# Substitutions in a minibinder against an IrrE N-terminal-like domain-containing protein

Target, an IrrE N-terminal-like domain-containing protein: MNCVKCIKFEADKIIKKYVNELGYLDPMLIVKNLKRVHFSIEPLSDSVNGFYNYISPNKQMIIINSNLSEEEFNFTLFHELGHYFLGHKDKLLLNSSFTMNLKEEYQADLFATYMYMNYKDINQSKDICIYPKRISELKEKF

Starting minibinder: DVFDAFIDWINRMQHSDLSLAEKQREFRRFLRRNPAGIRNAHGGTPEAERFVIDLFTRIFEFVFEN

Predicted structure:
Amino acid sequence: MNCVKCIKFEADKIIKKYVNELGYLDPMLIVKNLKRVHFSIEPLSDSVNGFYNYISPNKQMIIINSNLSEEEFNFTLFHELGHYFLGHKDKLLLNSSFTMNLKEEYQADLFATYMYMNYKDINQSKDICIYPKRISELKEKF
Amino acid sequence: DVFDAFIDWINRMQHSDLSLAEKQREFRRFLRRNPAGIRNAHGGTPEAERFVIDLFTRIFEFVFEN
Repeated sequence: MNCVKCIKFEADKIIKKYVNELGYLDPMLIVKNLKRVHFSIEPLSDSVNGFYNYISPNKQMIIINSNLSEEEFNFTLFHELGHYFLGHKDKLLLNSSFTMNLKEEYQADLFATYMYMNYKDINQSKDICIYPKRISELKEKF
Repeated sequence: DVFDAFIDWINRMQHSDLSLAEKQREFRRFLRRNPAGIRNAHGGTPEAERFVIDLFTRIFEFVFEN
């Protein structure tokens, strides 16, 4: 089970790696460095921001909607990376997997929220943003 | 919507015992059963419809055909 503290711990390892080596945090660079992940940007429907698919340990897929704003794009990419880094392999149907899918989506949102907070802080963005209510509530967990 | 349906469908096919040929038939069936969703995903033009079909096909091939 991935608790908030565990999610923070995993995210901090990634942040330290990239900030120590490069001085900034970039979800595009993170995903491009994942050798076993196929990454693409495609015009998906307006209701789908992106998705992650686990095929096998050596073959995974992240697709992000090309129609997102820069802020939505970066948050969504961190969300899908959350599935990867938190080990979400939930391809199972219905019985127990439906409940696990909801929990895994919440964990991916927590991961993305924490990463996004650090992304904004480290990259010194001064833009005033109206965060979605989901992000604002999740920030309080950290 | 049709992208959510397709993602769910991919997951179901990944957990099935169907052969590749059977999954290919089920993919063609998925496309035939979702014509309005596919047509309307990107504003309903024939070009957008073809793009959606091509994208779903590329994803299917990547997941199941190497």

All structures and binding outcomes below were predicted computationally, not measured.

## F3->V

With F3->V in helix 1, the binder's predicted engagement with the target was severely impaired. F3 had rested against target L44 and S45, whereas the valine mutant could not be placed reliably. The starting sequence remained the working design.

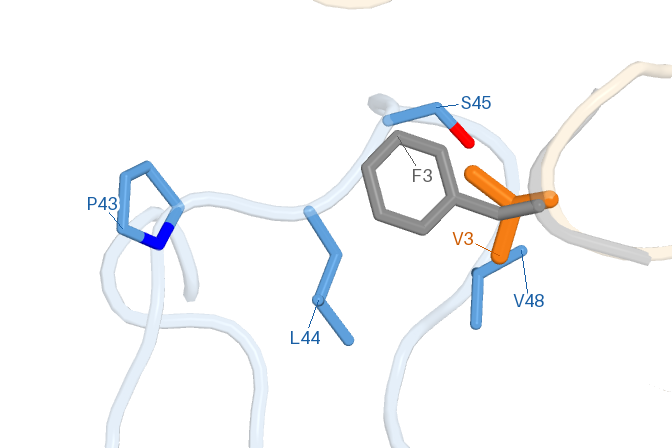
F3->V overlaid on the earlier pose near target L44 and S45, with the old side chain gray, the new one orange and target residues blue. Only one of the repeated predictions is pictured each time, with dashes for its possible hydrogen bonds; only those that persist from model to model count as bonds in the text.

## I7->L

Benchmarked against the working design, the I7->L mutant ranked higher for predicted binding. Either side chain at this helix 1 position lay against target F51, so leucine, which branches farther from the backbone, may simply have fitted the ring better. The substitution was carried forward.

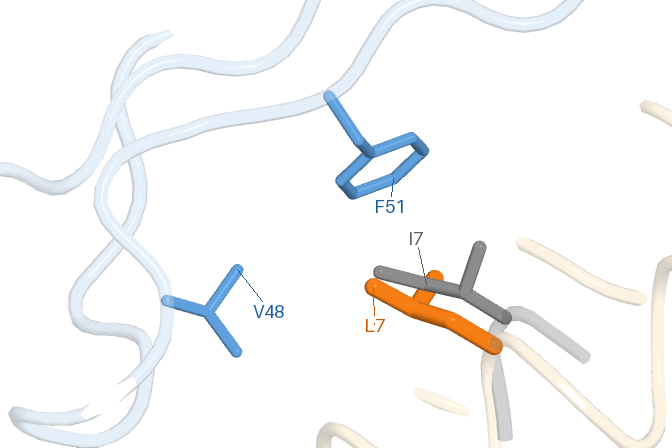
I7->L beside target V48 and F51.

## D1->S

The D1->S mutant's predicted affinity sank below that of the working design. The binder's N-terminal aspartate had hydrogen-bonded to target S45 and S47. Serine kept only the bond to S45, perhaps because its short hydroxyl side chain could not bridge the loop as a carboxylate did.

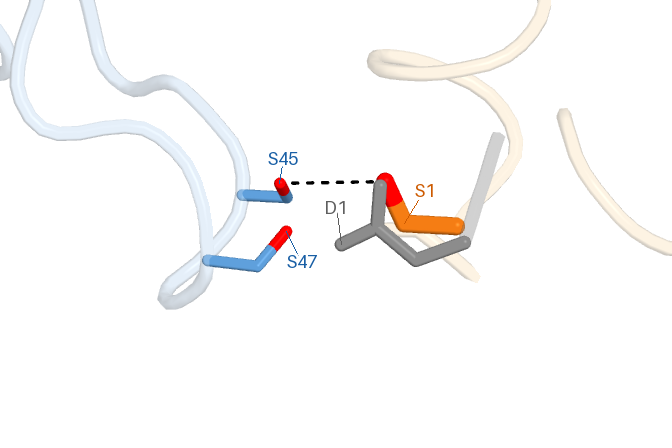
D1->S beside target S45 and S47.

## L7->T

When the binder took on L7->T, its modelled engagement weakened sharply. Leucine had covered target F51, but threonine yielded no dependable binding arrangement. A small polar side chain was probably a poorer partner for the aromatic ring than either leucine or isoleucine.

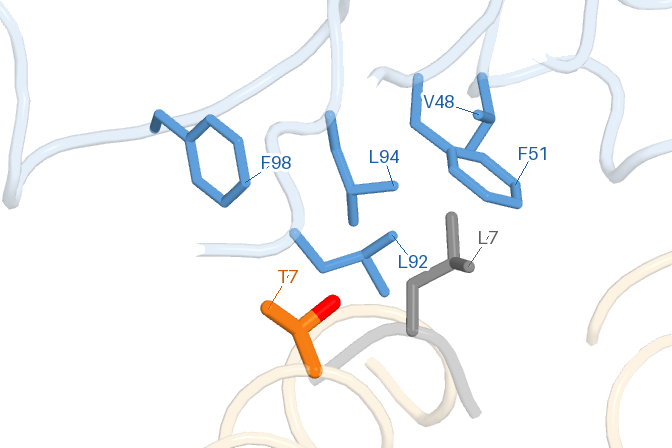
L7->T with target V48, F51, L92, L94 and F98.

## H42->F

Compared with the working design, the H42->F mutant ranked far lower for predicted binding. H42, in a binder loop, had touched target P43 and L44 and hydrogen-bonded to the P43 backbone. Phenylalanine offered a ring without the polar atoms needed for that bond, and the mutant's placement was uncertain.

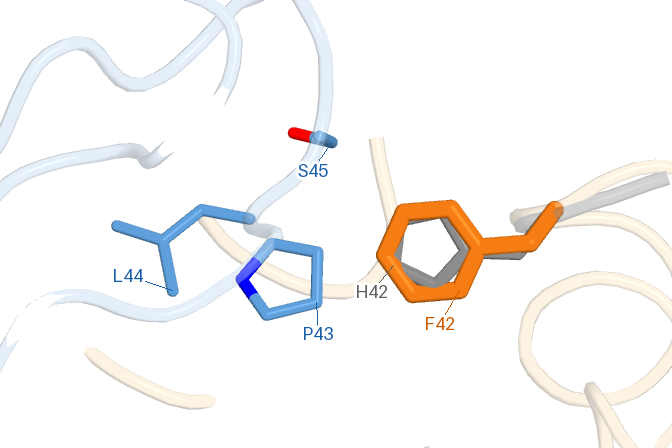
H42->F overlaid on the earlier pose near target P43, L44 and S45.

## H42->R

The H42->R mutant's computed affinity fell far below that of the working design. Arginine stayed against target P43 and L44, bonded to the backbone of L44 instead of P43, and formed a salt bridge with target D46. Elsewhere, binder D4 lost its hydrogen bond to target S47. Together with the phenylalanine result, this suggested that the site suited a side chain both compact and polar.

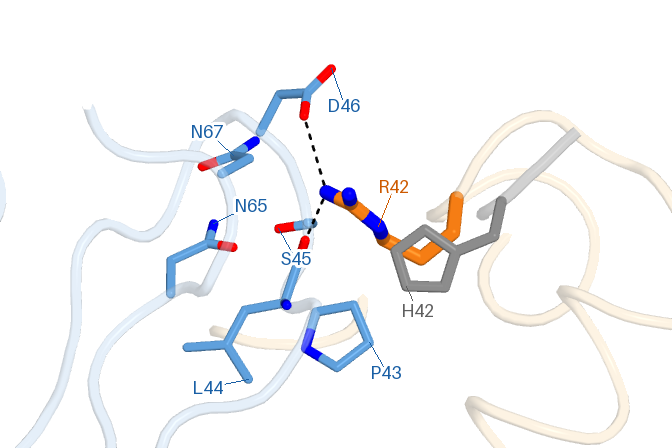
H42->R with target P43, L44 and D46.

## N11->Y

With N11->Y, the binder's expected engagement was roughly preserved. N11, in helix 1, had made no persistent target contact, while tyrosine reached target D90, L92 and F98. The added packing brought no evident benefit, and N11 was retained.

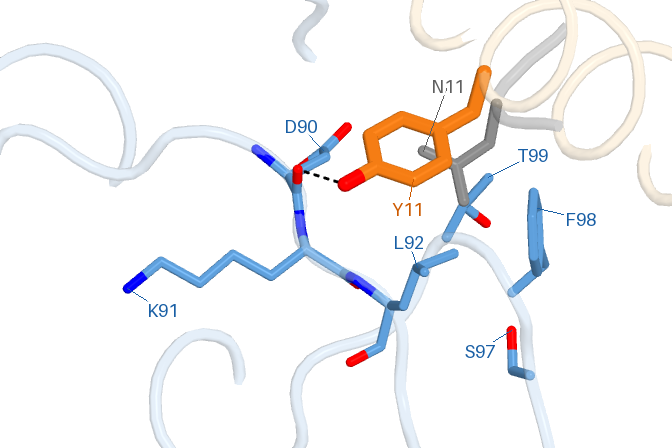
N11->Y beside target D90, L92 and F98.

## H15->R

Set against the working design, the H15->R mutant ranked lower for modelled binding. H15, in helix 1, had lain against target K91 and L92 and hydrogen-bonded to the L92 backbone. Arginine held no lasting contact, possibly because its long, positively charged side chain settled poorly beside K91.

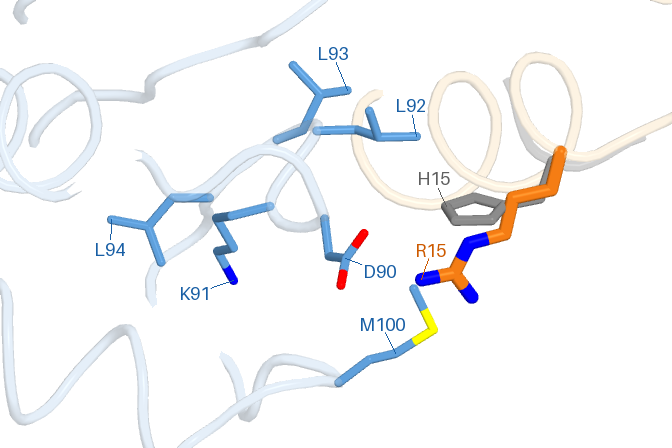
H15->R near target D90, K91 and L92.

## D1->N

The D1->N mutant's predicted affinity dropped far below that of the working design. Aspartate had bonded to target S45 and S47, but its similarly sized, neutral counterpart gave no well-defined complex. Both substitutions at this position thus pointed to a role for the carboxylate, although the contacts did not explain why serine was better tolerated.

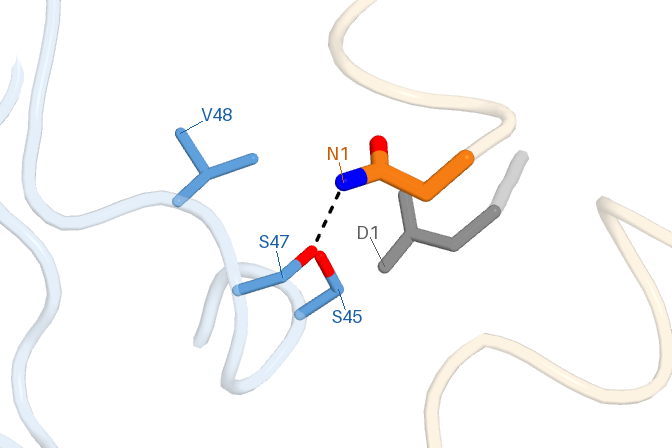
D1->N with target S45, S47 and V48.

## F3->L

Once the binder carried F3->L, its computed engagement was greatly impaired. The packing of F3 against target L44 and S45 gave way to an uncertain binding mode. Since neither leucine nor valine could stand in, the position appeared to need the broad aromatic ring as well as hydrophobicity.

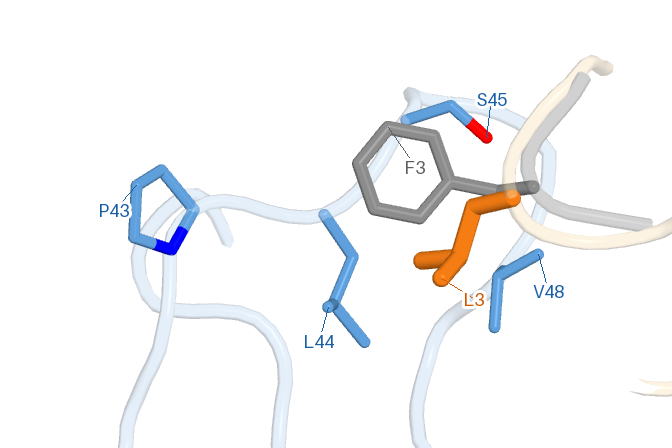
F3->L overlaid on the earlier pose near target L44 and S45.

## N11->D

Benchmarked against the working design, the N11->D mutant ranked much lower for predicted binding. It could not be positioned reliably, although N11 had no stable contact to lose. Given that neutral tyrosine was tolerated, repulsion between the new negative charge and target D90 was a possible cause.

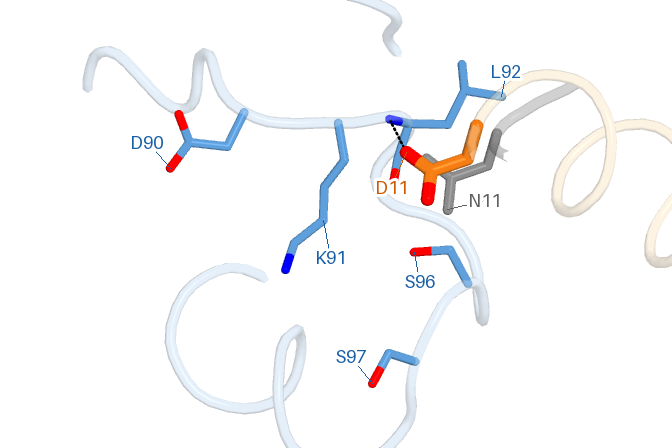
N11->D near target D90, K91 and L92.

## I10->L

The I10->L mutant's predicted affinity rose above that of the working design. This helix 1 residue only grazed target N53 before and after, and binder H42 lost its packing against target L44, so the contacts did not account for the gain. L10 joined L7 in the working design.

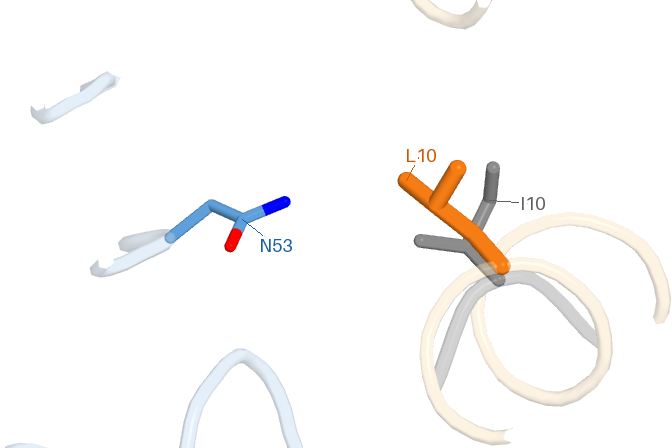
I10->L beside target N53.

## V63->Q

When the binder took on V63->Q in helix 4, its expected engagement was strongly impaired. Valine had sat against target I55, on a strand, whereas the glutamine mutant had no trustworthy placement. A longer, polar side chain probably matched this hydrophobic spot poorly.

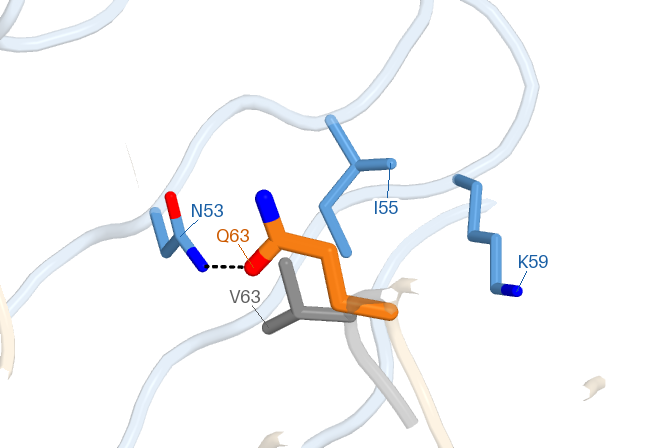
V63->Q with target N53, I55 and K59.

## L55->Y

Relative to the working design, the L55->Y mutant ranked far lower for computed binding. Binder L55, in helix 4, had leaned on target E42, and with tyrosine the complex was poorly defined. The larger, rigid ring may have crowded the space between the helix and the target strand.

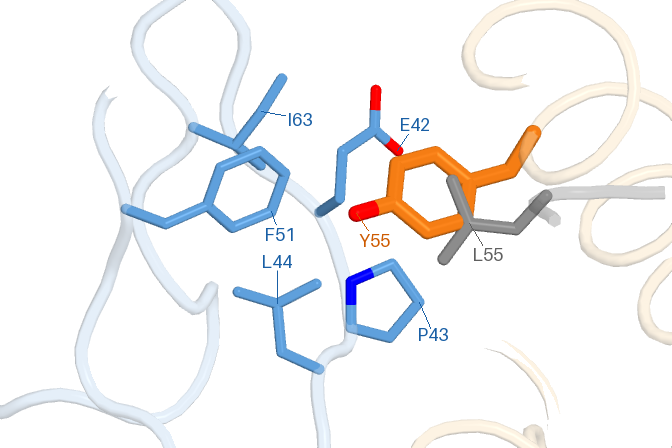
L55->Y with target E42, P43, F51 and I63.

## H15->W

The H15->W mutant's modelled affinity sank far below that of the working design. Tryptophan touched target D90 where histidine had touched K91, and a hydrogen bond gained between binder Q14 and the target Y54 backbone did not compensate. As with arginine, a larger side chain seemed unable to reproduce the fit of histidine.

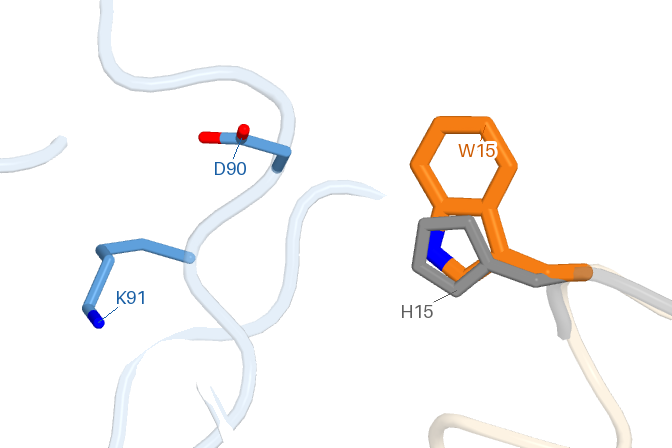
H15->W beside target D90 and K91.

## F51->M

With F51->M in helix 4, the binder's predicted engagement was enhanced. Methionine kept phenylalanine's contact with target P43. Binder L55 now also reached P43, and binder H42 gained a hydrogen bond to the target L44 backbone, while binder L7 lost contact with target V48. The flexible methionine may have let its neighbors settle around the target loop, and it was kept.

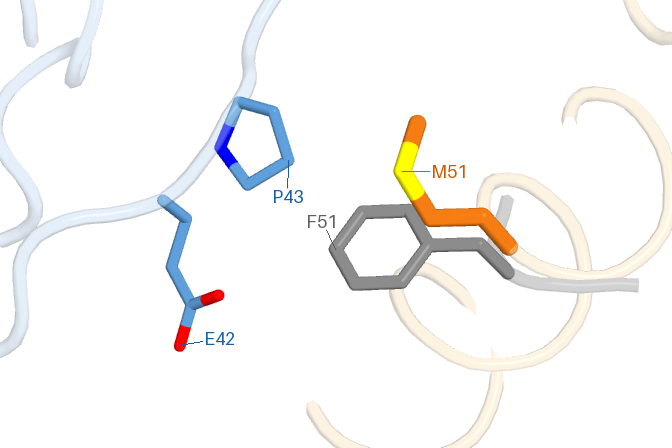
Binder F51->M beside target E42 and P43.

## I7->L, I10->L and F51->M combined

The best design overall carried these three substitutions and ranked far above the starting minibinder for predicted binding, with a confidently modelled interface.

Final sequence: DVFDAFLDWLNRMQHSDLSLAEKQREFRRFLRRNPAGIRNAHGGTPEAERMVIDLFTRIFEFVFEN

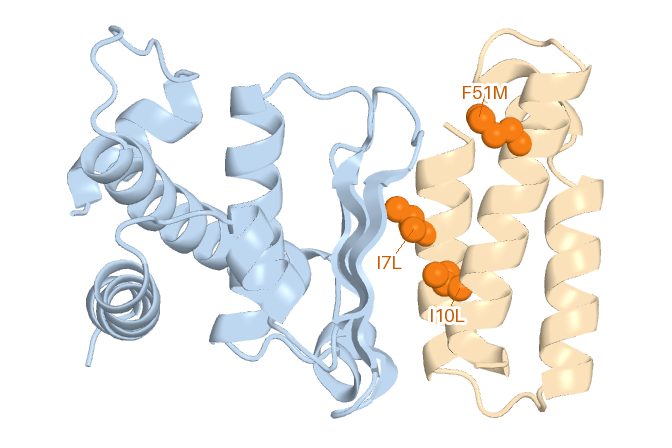
The whole final complex, with the target pale blue, the binder pale orange and the side chains from I7->L, I10->L and F51->M as orange spheres.

The predictions favored a binder that held the target loop from P43 to S47 with a carboxylate at position 1, an aromatic ring at 3 and histidine at 42, supported by a hydrogen bond from binder D4. Along helix 1, they favored leucine at 7 against target F51, leucine at 10, a neutral residue at 11 and histidine at 15 beside target D90, K91 and L94. In helix 4, they favored nonpolar side chains of modest size: methionine at 51 on target P43, leucine at 55 on target E42 and P43, and valine at 63 on target I55.

Other binder positions also carried the modelled interface but were not varied. Q14 hydrogen-bonded to target N53 and the Y54 backbone, R58 formed a salt bridge with target E42, I59 met target I63, and F62 nestled among target H38, I55, K59 and M61.

The predictions disfavored neutralizing binder D1, shrinking F3, placing polar residues at 7 or 63, adding negative charge at 11, and enlarging the side chains at 15, 42 or 55. New contacts alone, even a salt bridge, did not ensure better predicted binding, and every gain came from exchanging one hydrophobic side chain for another.